# Reviewing minibinder mutations against ribosomal RNA methyltransferase H

The target is ribosomal RNA large subunit methyltransferase H from Clostridia, possibly a single domain of it. Its binding site is built from helices and neighbouring loops, with aromatic and aliphatic side chains set among charged ones.

Target sequence: MRLRIVCVGKIREKWLSEGIAEYRKRLSRYCETEIVEVPDSPDSLPDKQIAGREGAAILSRVKSSSVVWLMDLSGETMDSAGFSRELMKGFENGGSEITIVIGGSNGFSDEVIDRADRRIRFSDMTFTHPMSRLILLEQCFRAFKIARGETYHK

Starting binder, 82 residues: GDEDSEEREEELREMLEEAKRRLEELSGSDSKEKAEEAEKILIKEFFEFMDDGGDDAESEEYQEFLEIFYRVEQAAEERDRR

Backbone model:
């Protein structure tokens, strides 16, 4: 099983990069993880143009046959048991691969939205892409623990 | 619920309150090294909170801990602008 994370921007904070590395290590027992960073755009451009540029970069890194989920504020919430079931179904439907996209601060282009198979969220707060990455990895780890009967769900 | 469930909820709440106190210490720090050290401790507290079962995506305690990290990240961005 492979979890591909396509995300806009780079991690600058050491404590976040260490947290991300820790959860990638924990996940390695269950699946391969791949993090693909695409460049963010200059803030001087109009918001829609920024989203378009980032969207093209995102789509260039997404396989045409992949199952693609967006991490997005308009996305569906679930409890941890629900997320675990949907994540395992997503791997089954995707040939044991899921691509999850974390966008930039200007949201997603229409082309990225049209490509996506679903949208998810774990909080109503707007996080930077590094925090969103940590949150996603942590929740995926919990989902695998639940699927294996390792009782993280309350 | 059972007694183990109630004890675990109390432990998770205590961990959350300790993290809130550490966030206040971080906000009052005037040293970059001290702020970064506090951030490392907060990430360890996050790991412990998650390992103790605090990370149900819909739990109030999880969302409160995420808010702590939101505030940590805002504070770090403010320091970087200075």
């Amino acid at each position: 099983m492979r979890l591909r994370i396509v995300c806009v921007g780079k991690i600058r904070e050491k404590w976040l990069s260490e947290g991300i590395a820790e959860y990638r290590k924990r996940l390695s027992r269950y699946c391969e993880t791949e993090i693909v960073e695409v460049p963010d755009s200059p803030d001087s451009l109009p918001d829609k143009q920024i989203a378009g540029r980032e969207g093209a970069a995102i789509l260039s890194r997404v396989k045409s046959s992949s199952v693609v989920w967006l991490m997005d504020l308009s996305g569906e919430t679930m409890d941890s048991a629900g997320f675990s079931r949907e994540l395992m179904k997503g791997f089954e439907n995707g040939g044991s691969e899921i691509t999850i996209v974390i966008g930039g601060s200007n949201g997603f282009s229409d082309e990225v939205i049209d490509r996506a198979d679903r949208r998810i969220r774990f909080s109503d707060m707007t996080f930077t892409h590094p925090m969103s990455r940590l949150i996603l990895l942590e929740q995926c780890f919990r989902a695998f623990k639940i699927a294996r009967g390792e009782t993280y769900h309350k | 619920g059972d007694e183990d469930s109630e004890e675990r909820e109390e432990e998770l709440r205590e961990m959350l309150e300790e993290a809130k106190r550490r966030l206040e210490e971080l906000s009052g720090s005037d040293s970059k090294e001290k702020a970064e050290e506090a951030e490392k401790i907060l990430i360890k507290e996050f790991f412990e909170f998650m390992d103790d079962g605090g990370d149900d995506a819909e739990s109030e305690e999880y969302q409160e801990f995420l808010e702590i990290f939101y505030r940590v990240e805002q504070a770090a961005e403010e320091r970087d602008r200075r």

None of these binders has been made or assayed, so every structure and outcome is a computed prediction.

The starting binder uses its second and third helices and the loop between them. Helix 2 lies against target Trp15, Gly19, Glu22, Tyr23 and Leu134, and its Asp51 forms a salt bridge with target Arg26. The loop reaches target Ser80 and Arg142. Helix 3 covers target Met125, Phe127, Met131 and Ile135, and also meets Trp15. Each mutant is compared with the parent sequence, meaning the best design up to that point.

## p.Glu36Asp and p.Tyr70Lys

The mutant carrying p.Glu36Asp and p.Tyr70Lys ranks worse. In the parent sequence, binder Glu36 has no steady target contact, while Tyr70 rests against target Met125, Thr126 and Phe127. The mutant cannot be placed reliably on the target, so neither mutation can be singled out, and neither is kept.

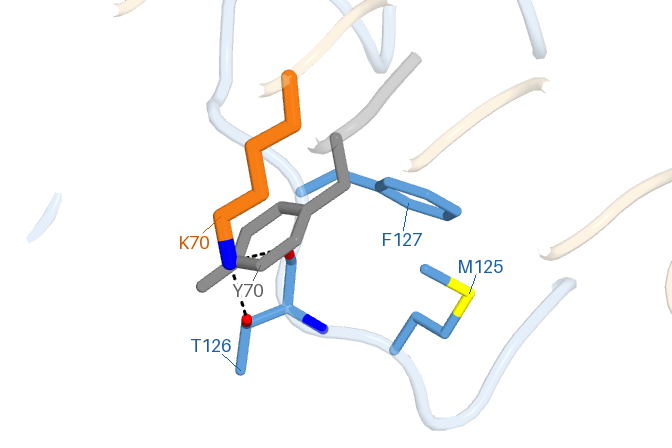
Binder p.Tyr70Lys beside target Met125, Thr126 and Phe127, with the old side chain gray, the new one orange and the target residues blue. Dashes in these pictures mark polar contacts in a single prediction; the description keeps to bonds found in a majority of the models.

## p.Phe47Ile and p.Glu77Arg

With p.Phe47Ile and p.Glu77Arg, predicted binding is improved. In helix 2, the smaller Ile47 retains the phenylalanine's packing against target Glu22 and Tyr23 but gives up Gly19. In helix 3, Glu77 only grazes target Thr128, and its replacement sits near the similarly charged target Arg12. Binder Asp55 loses contacts with target Glu138 and Gln139, including a close approach between two acids. These mixed changes do not clearly explain the gain. Both mutations enter the parent sequence.

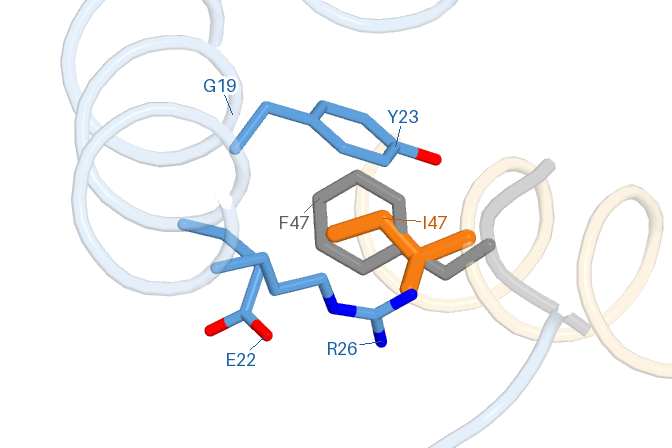
Binder p.Phe47Ile with target Gly19, Glu22, Tyr23 and Arg26.

## p.Glu67Tyr and p.Phe69Tyr

Combining p.Glu67Tyr with p.Phe69Tyr is predicted to weaken binding. Binder Tyr67 settles against target Met125, which the glutamate hardly reaches. Binder Phe69 contacts both target Trp15 and Met131, whereas Tyr69 holds only Met131. The added hydroxyl may fit poorly on this nonpolar patch. The parent sequence stands.

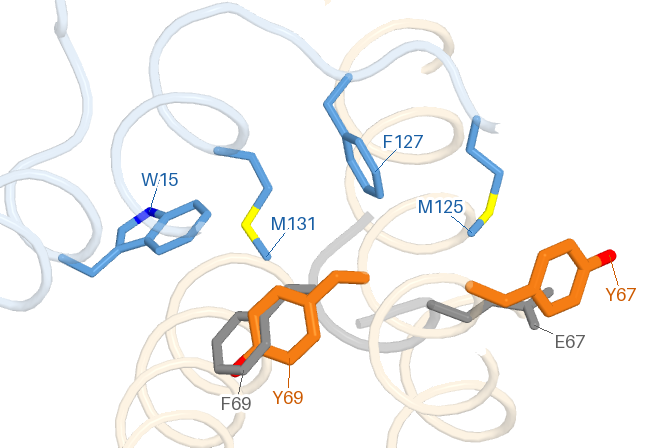
Binder p.Phe69Tyr and p.Glu67Tyr with target Trp15, Met125, Phe127 and Met131.

## p.Ile47Leu and p.Arg77Glu

The p.Ile47Leu and p.Arg77Glu mutant ranks far worse and is dropped. It moves the branch point of the side chain lying against target Glu22 and Tyr23, and restores an acid near target Arg12. Removing that pairing of positive charges might seem helpful, yet no dependable binding geometry emerges, leaving the loss unexplained.

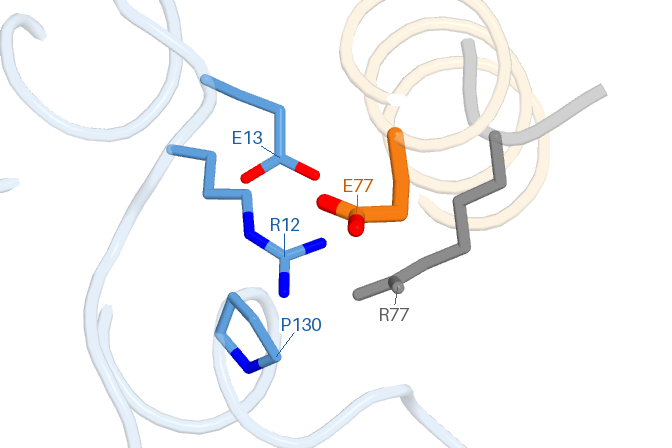
Binder p.Arg77Glu, laid onto the parent's pose, with target Arg12, Glu13 and Pro130.

## p.Glu39Asp and p.Tyr62His

Predicted binding is reduced by p.Glu39Asp with p.Tyr62His. Binder Asp39 still meets target Trp15, but His62 loses the tyrosine's hydrogen bond to target Gln139 and finds no steady partner, perhaps because it is too short. Binder Val72 also leaves target Trp15. New contacts elsewhere, including binder Leu42 on that tryptophan, apparently fail to compensate, and the pair is discarded.

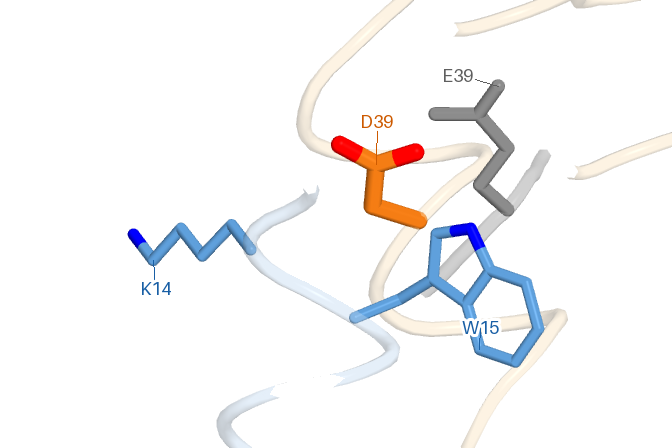
Binder p.Glu39Asp next to target Lys14 and Trp15.

## p.Ile47Pro and p.Phe69Ile

Together, p.Ile47Pro and p.Phe69Ile rank far worse, and neither is retained. The mutant's position on the target is uncertain. Proline lacks the backbone amide hydrogen a helix needs and probably distorts helix 2 opposite target Glu22 and Tyr23. Binder Ile69 may also be unable to span target Trp15 and Met131 as phenylalanine does.

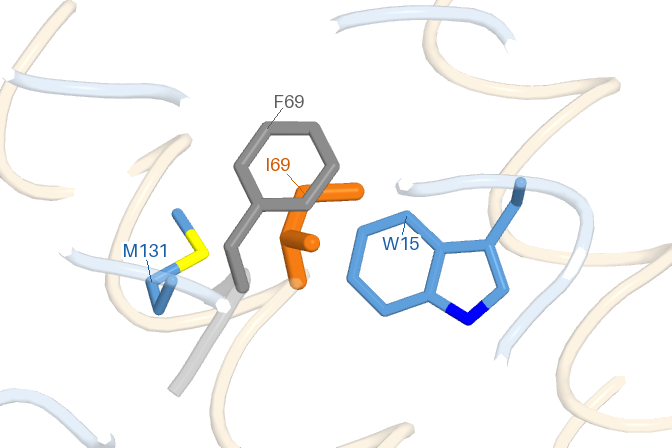
Binder p.Phe69Ile, superimposed on the parent's pose, with target Trp15 and Met131.

## p.Ile47Leu and p.Leu66Met

Pairing p.Ile47Leu with p.Leu66Met ranks worse. Binder Leu47 touches target Glu22 and Tyr23 just as isoleucine does. In helix 3, Met66 keeps target Ile135 but trades Phe127 for Met125, while binder Glu58 comes away from target Asp79. Losing the leucine's fit against an aromatic ring could contribute, though the two effects cannot be separated. The parent sequence is unchanged.

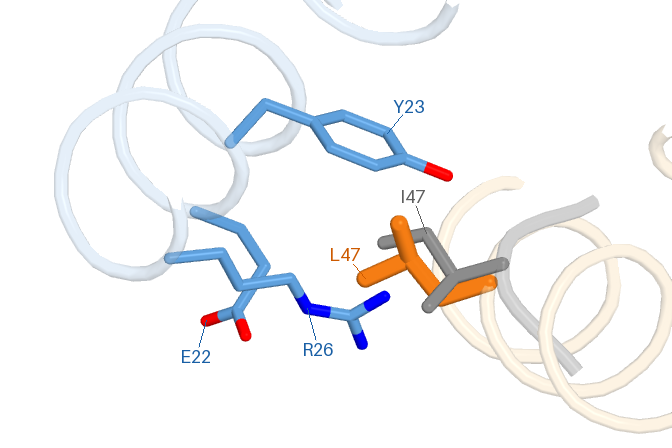
Binder p.Ile47Leu with target Glu22, Tyr23 and Arg26.

## p.Glu39Val and p.Glu73His

The mutations p.Glu39Val and p.Glu73His are predicted to weaken binding greatly and are set aside. In the parent sequence, Glu39 lies on target Trp15, and Glu73 hydrogen-bonds to target Thr128 despite the nearby target acid Glu13. The mutant yields no trustworthy complex. Loss of that hydrogen bond and valine's low helix propensity are both possible causes.

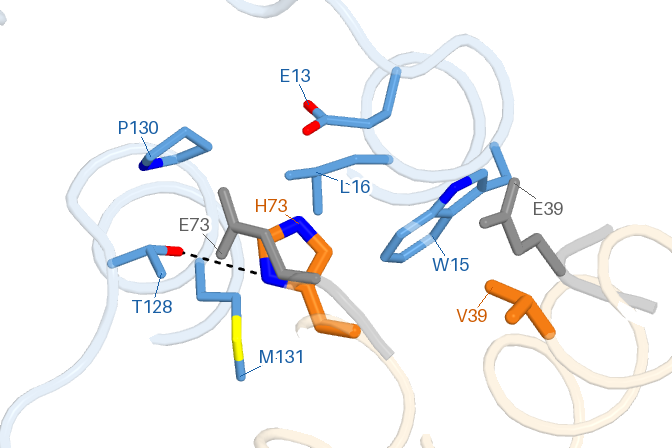
Binder p.Glu73His and p.Glu39Val with target Glu13, Trp15, Thr128 and Met131.

## p.Met50Asp and p.Asp55Trp

With p.Met50Asp and p.Asp55Trp, the design ranks worse. Binder Met50 leans on target Glu138 and Tyr152. Its replacement hydrogen-bonds to target Tyr23 and forms salt bridges with Arg26 and Arg142, but brings negative charge close to Glu138. In the binder loop, Trp55 only skims the target, as the aspartate does in this parent. Repulsion and the cost of removing water from an acid may outweigh the new bridges. Neither mutation is kept.

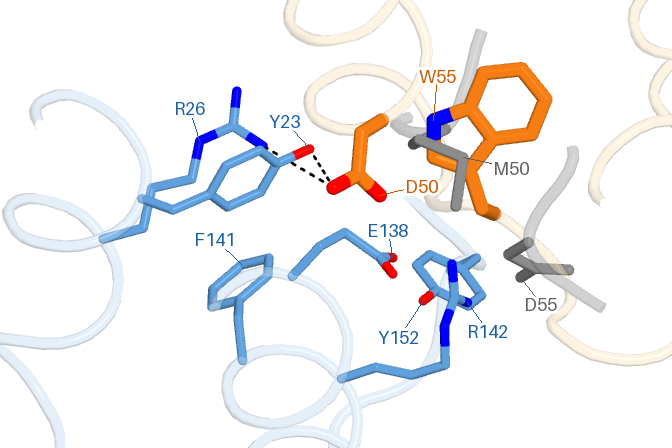
Binder p.Met50Asp and p.Asp55Trp among target Tyr23, Arg26, Glu138, Arg142 and Tyr152.

## p.Ile43Lys and p.Val72Phe

Predicted binding is sharply reduced with p.Ile43Lys and p.Val72Phe, so the parent sequence stays. Binder Ile43 nestles among target Trp15, Gly19 and Leu134, and binder Val72 also touches Trp15. The mutant has no reliable placement. Lysine would plausibly bury a charge in this nonpolar patch, and phenylalanine could crowd the tryptophan.

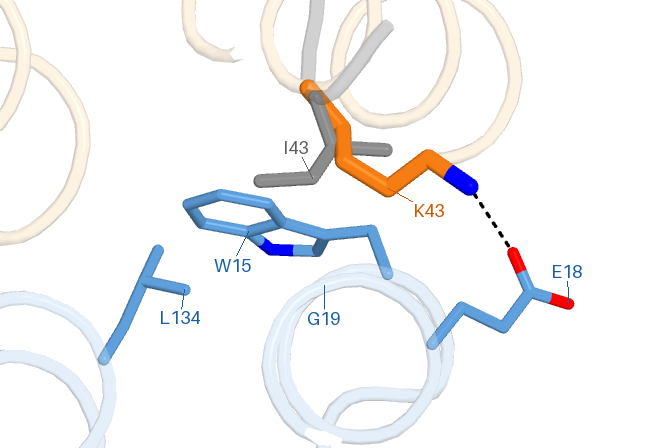
Binder p.Ile43Lys with target Trp15, Glu18, Gly19 and Leu134.

## p.Asp51Tyr and p.Arg77Asn

The mutant with p.Asp51Tyr and p.Arg77Asn ranks far worse and is not carried forward. Binder Asp51 pairs with target Arg26 and touches His153, while binder Arg77 sits near target Arg12. Tyrosine cannot supply the salt bridge, a likely cost, but the modelled complex is too uncertain to show which mutation matters.

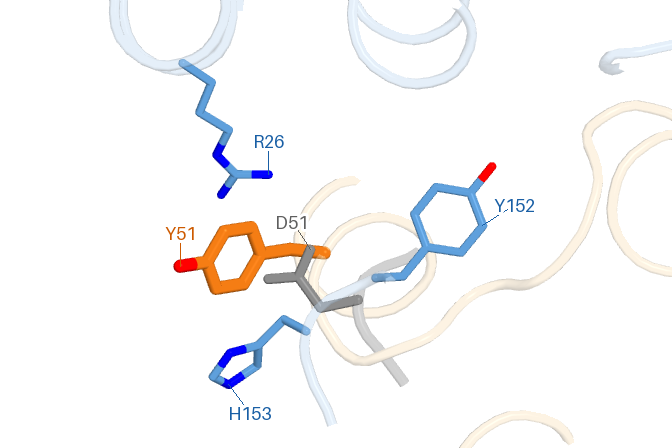
Binder p.Asp51Tyr near target Arg26, Tyr152 and His153.

## p.Gln63Glu and p.Leu66Pro

Introducing p.Gln63Glu and p.Leu66Pro is predicted to weaken binding severely. In the parent sequence, Gln63 hydrogen-bonds to target Ser123, and Leu66 covers target Phe127 and Ile135. No convincing arrangement is found for the mutant. Proline probably disrupts helix 3 while removing a hydrophobic anchor. Both mutations are dropped.

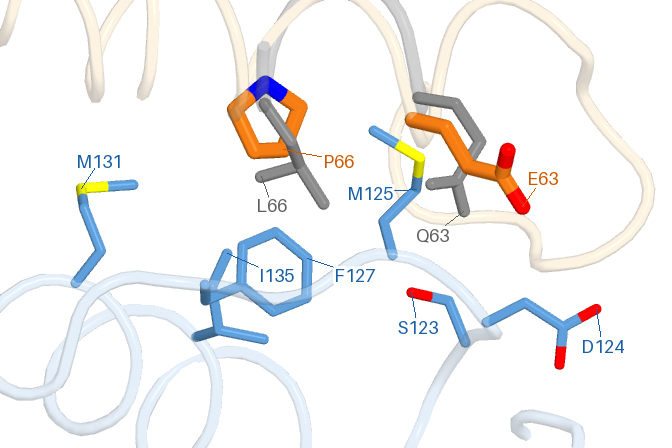
Binder p.Leu66Pro and p.Gln63Glu with target Ser123, Asp124, Phe127 and Ile135.

## p.Lys40Arg and p.Met50Ser

The mutant with p.Lys40Arg and p.Met50Ser ranks better and becomes the parent sequence. Binder Arg40, like the lysine, only brushes target Trp15 and Glu18. Binder Ser50 gives up target Tyr152 but stays against Glu138, which binder Phe46 and Asp55 now also contact, the latter despite its matching charge. A small, neutral residue may let its neighbours close in without adding the charge that Asp50 brings, although a contribution from Arg40 cannot be excluded.

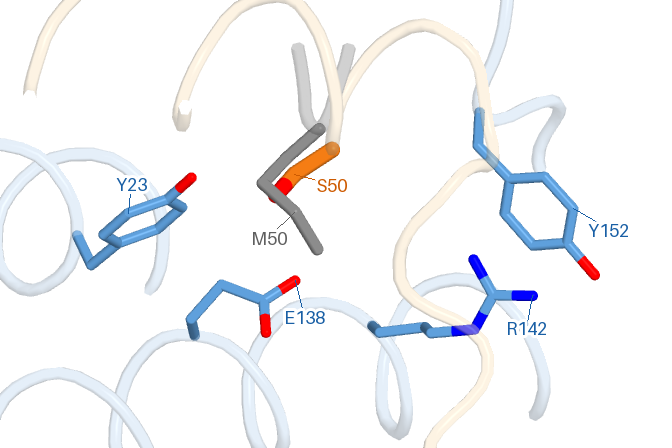
Binder p.Met50Ser with target Tyr23, Glu138, Arg142 and Tyr152.

## p.Gln63Met and p.Tyr70Lys

Predicted binding is improved by p.Gln63Met with p.Tyr70Lys, and both are carried forward. Binder Met63 exchanges a hydrogen bond to the backbone of target Phe122 for packing against Ser123 and Met125. Binder Lys70 preserves contact with target Met125 and Phe127, presumably through its aliphatic stem, and hydrogen-bonds to the backbone of Thr126. Binder Glu39 loses a hydrogen bond to target Trp15. The same lysine ranks worse alongside p.Glu36Asp in the starting design, so the partner mutation or the background appears to matter.

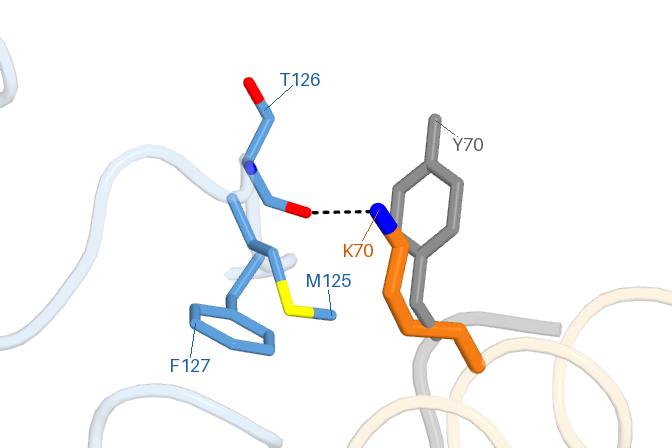
Binder p.Tyr70Lys against target Met125, Thr126 and Phe127.

## p.Glu36Asp and p.Glu39Met

Adding p.Glu36Asp and p.Glu39Met gives a mutant that ranks far worse. Binder Asp36 gains a contact with target Trp15 and Met39 maintains one, but the binder shifts. Its Ile43 leaves target Gly19, its Asp55 leaves target Glu138, and its Gly54 forms a backbone hydrogen bond to target Arg142. Extra contact at the tryptophan may come at the expense of fit elsewhere. The pair is rejected.

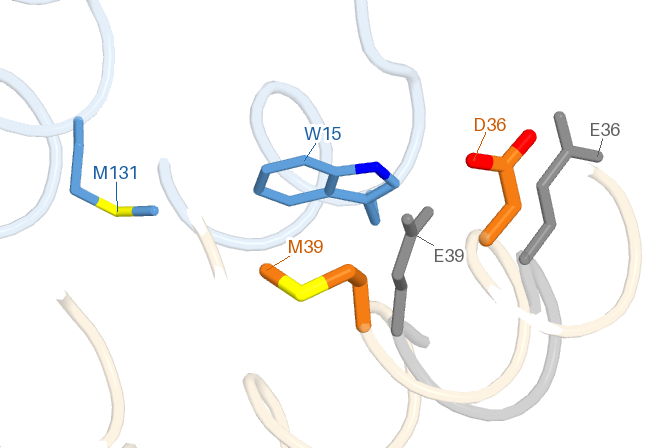
Binder p.Glu39Met and p.Glu36Asp with target Trp15 and Met131.

## p.Glu39Met and p.Ile43Val

For p.Glu39Met with p.Ile43Val, predicted binding is greatly reduced. Binder Met39 stays on target Trp15, while the shorter Val43 holds target Trp15 and Leu134 but misses Gly19. Binder Phe46 gains target Leu134 and Ile135, and binder Asp55 loses target Glu138 and Gln139. This suggests a less favorable seating of helix 2 and the loop. The parent sequence remains.

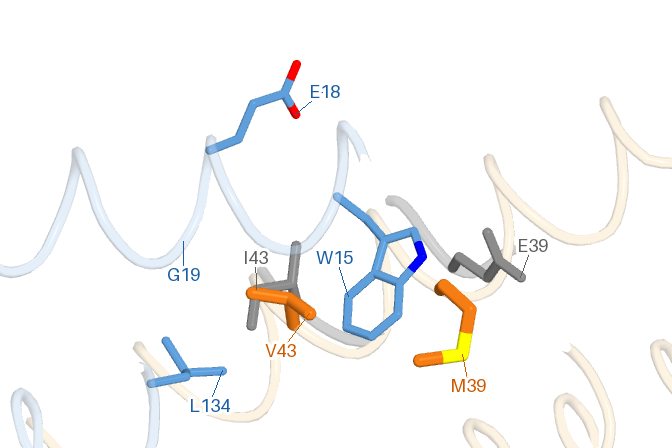
Binder p.Ile43Val and p.Glu39Met with target Trp15, Glu18, Gly19 and Leu134.

## p.Glu39Leu and p.Gly53Ala

The combination of p.Glu39Leu and p.Gly53Ala ranks far worse and is discarded. Binder Leu39 still rests on target Trp15, but Ala53 loses the glycine's faint contact with target Arg142 and Tyr152. Binder Ser50 and Gly54 gain backbone hydrogen bonds to Arg142, while Asp55 again parts from target Glu138 and Gln139. Alanine may restrict the loop, though similar changes accompany Met39 with the glycine intact.

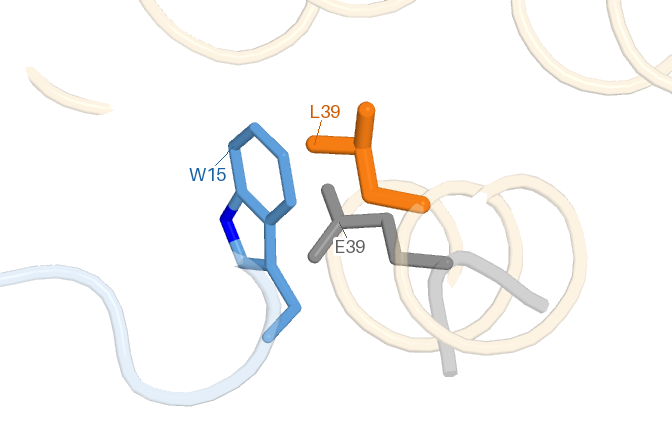
Binder p.Glu39Leu beside target Trp15.

## p.Ile43Thr and p.Tyr62Ile

Together, p.Ile43Thr and p.Tyr62Ile are predicted to weaken binding markedly, and neither is adopted. The mutant's orientation is unresolved, so only the parent's contacts offer clues. Threonine puts a hydroxyl where binder Ile43 meets target Trp15, Gly19 and Leu134, and isoleucine cannot reproduce the hydrogen bonds from binder Tyr62 to target Glu138 and Gln139.

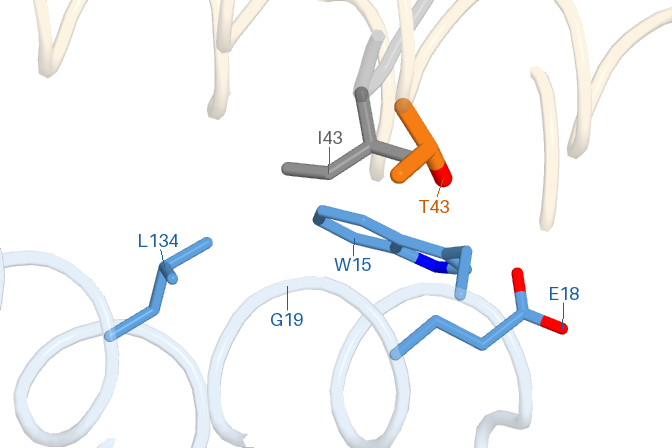
Binder p.Ile43Thr with target Trp15, Glu18, Gly19 and Leu134.

## p.Glu39Arg and p.Glu67Phe

The p.Glu39Arg and p.Glu67Phe mutant ranks far worse and is not kept. Binder Arg39 remains on target Trp15, and Phe67, like the glutamate, scarcely reaches target Met125. Binder Ile43 loses target Gly19 and Leu134, while binder Phe46 picks up Leu134. The charge reversal may unseat helix 2, but contacts at the mutated positions do not explain the loss.

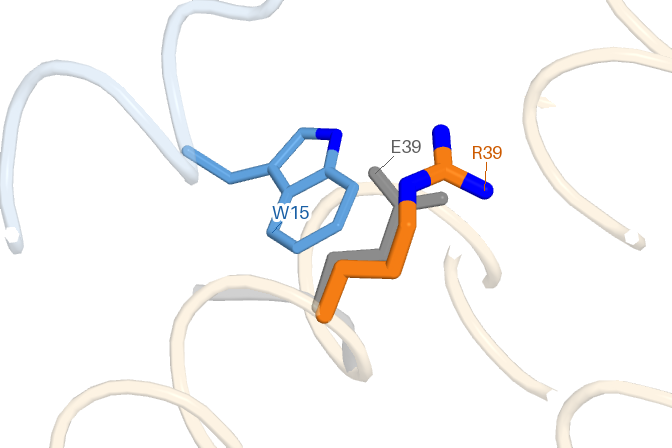
Binder p.Glu39Arg beside target Trp15.

## The design with p.Lys40Arg, p.Phe47Ile, p.Met50Ser, p.Gln63Met, p.Tyr70Lys and p.Glu77Arg

The best design overall carries these six mutations. It ranks far better than the start, and its interface is predicted with confidence.

Final binder: GDEDSEEREEELREMLEEAKRRLEELSGSDSKEKAEEAERILIKEFIEFSDDGGDDAESEEYMEFLEIFKRVEQAARERDRR

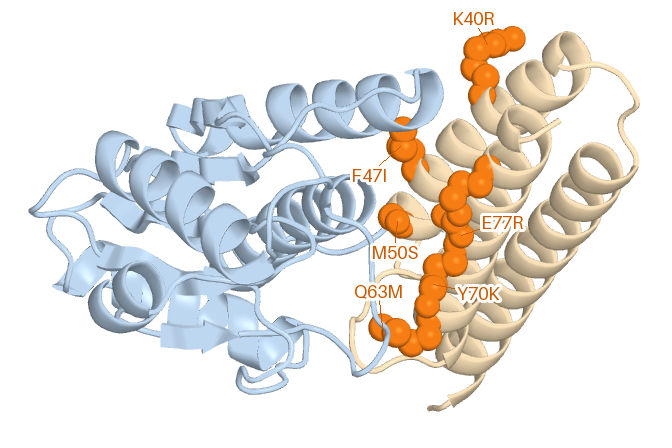
The final complex, with the target pale blue, the binder pale orange and side chains that differ from the start as orange spheres.

## What the predictions favor

Every mutant changes two residues, so preferences at single positions are inferences. The predictions favor a nonpolar core: binder Ile43, Phe69 and Val72 around target Trp15, Ile47 against target Glu22 and Tyr23, and Leu66 on target Phe127 and Ile135. Around it they favor specific polar partners: binder Asp51 for target Arg26, Asp55 for target Arg142, Tyr62 for target Glu138 and Gln139, and Glu73 for target Thr128.

The gains come with a small, neutral Ser50 beside target Glu138, and with long, flexible Met63 and Lys70 along the target loop around Met125. Binder Arg40 and Arg77 accompany improvements without a clear structural reason. Binder Glu39 is worth retaining, since every mutant replacing it ranks lower, even when contact with target Trp15 survives.

The predictions disfavor proline in the interface helices, polar or smaller residues at binder position 43, and replacements that sacrifice the Asp51 salt bridge or the Tyr62 hydrogen bonds. Added contacts alone are a poor guide, especially when binder Ile43 or Asp55 loses its partners in exchange.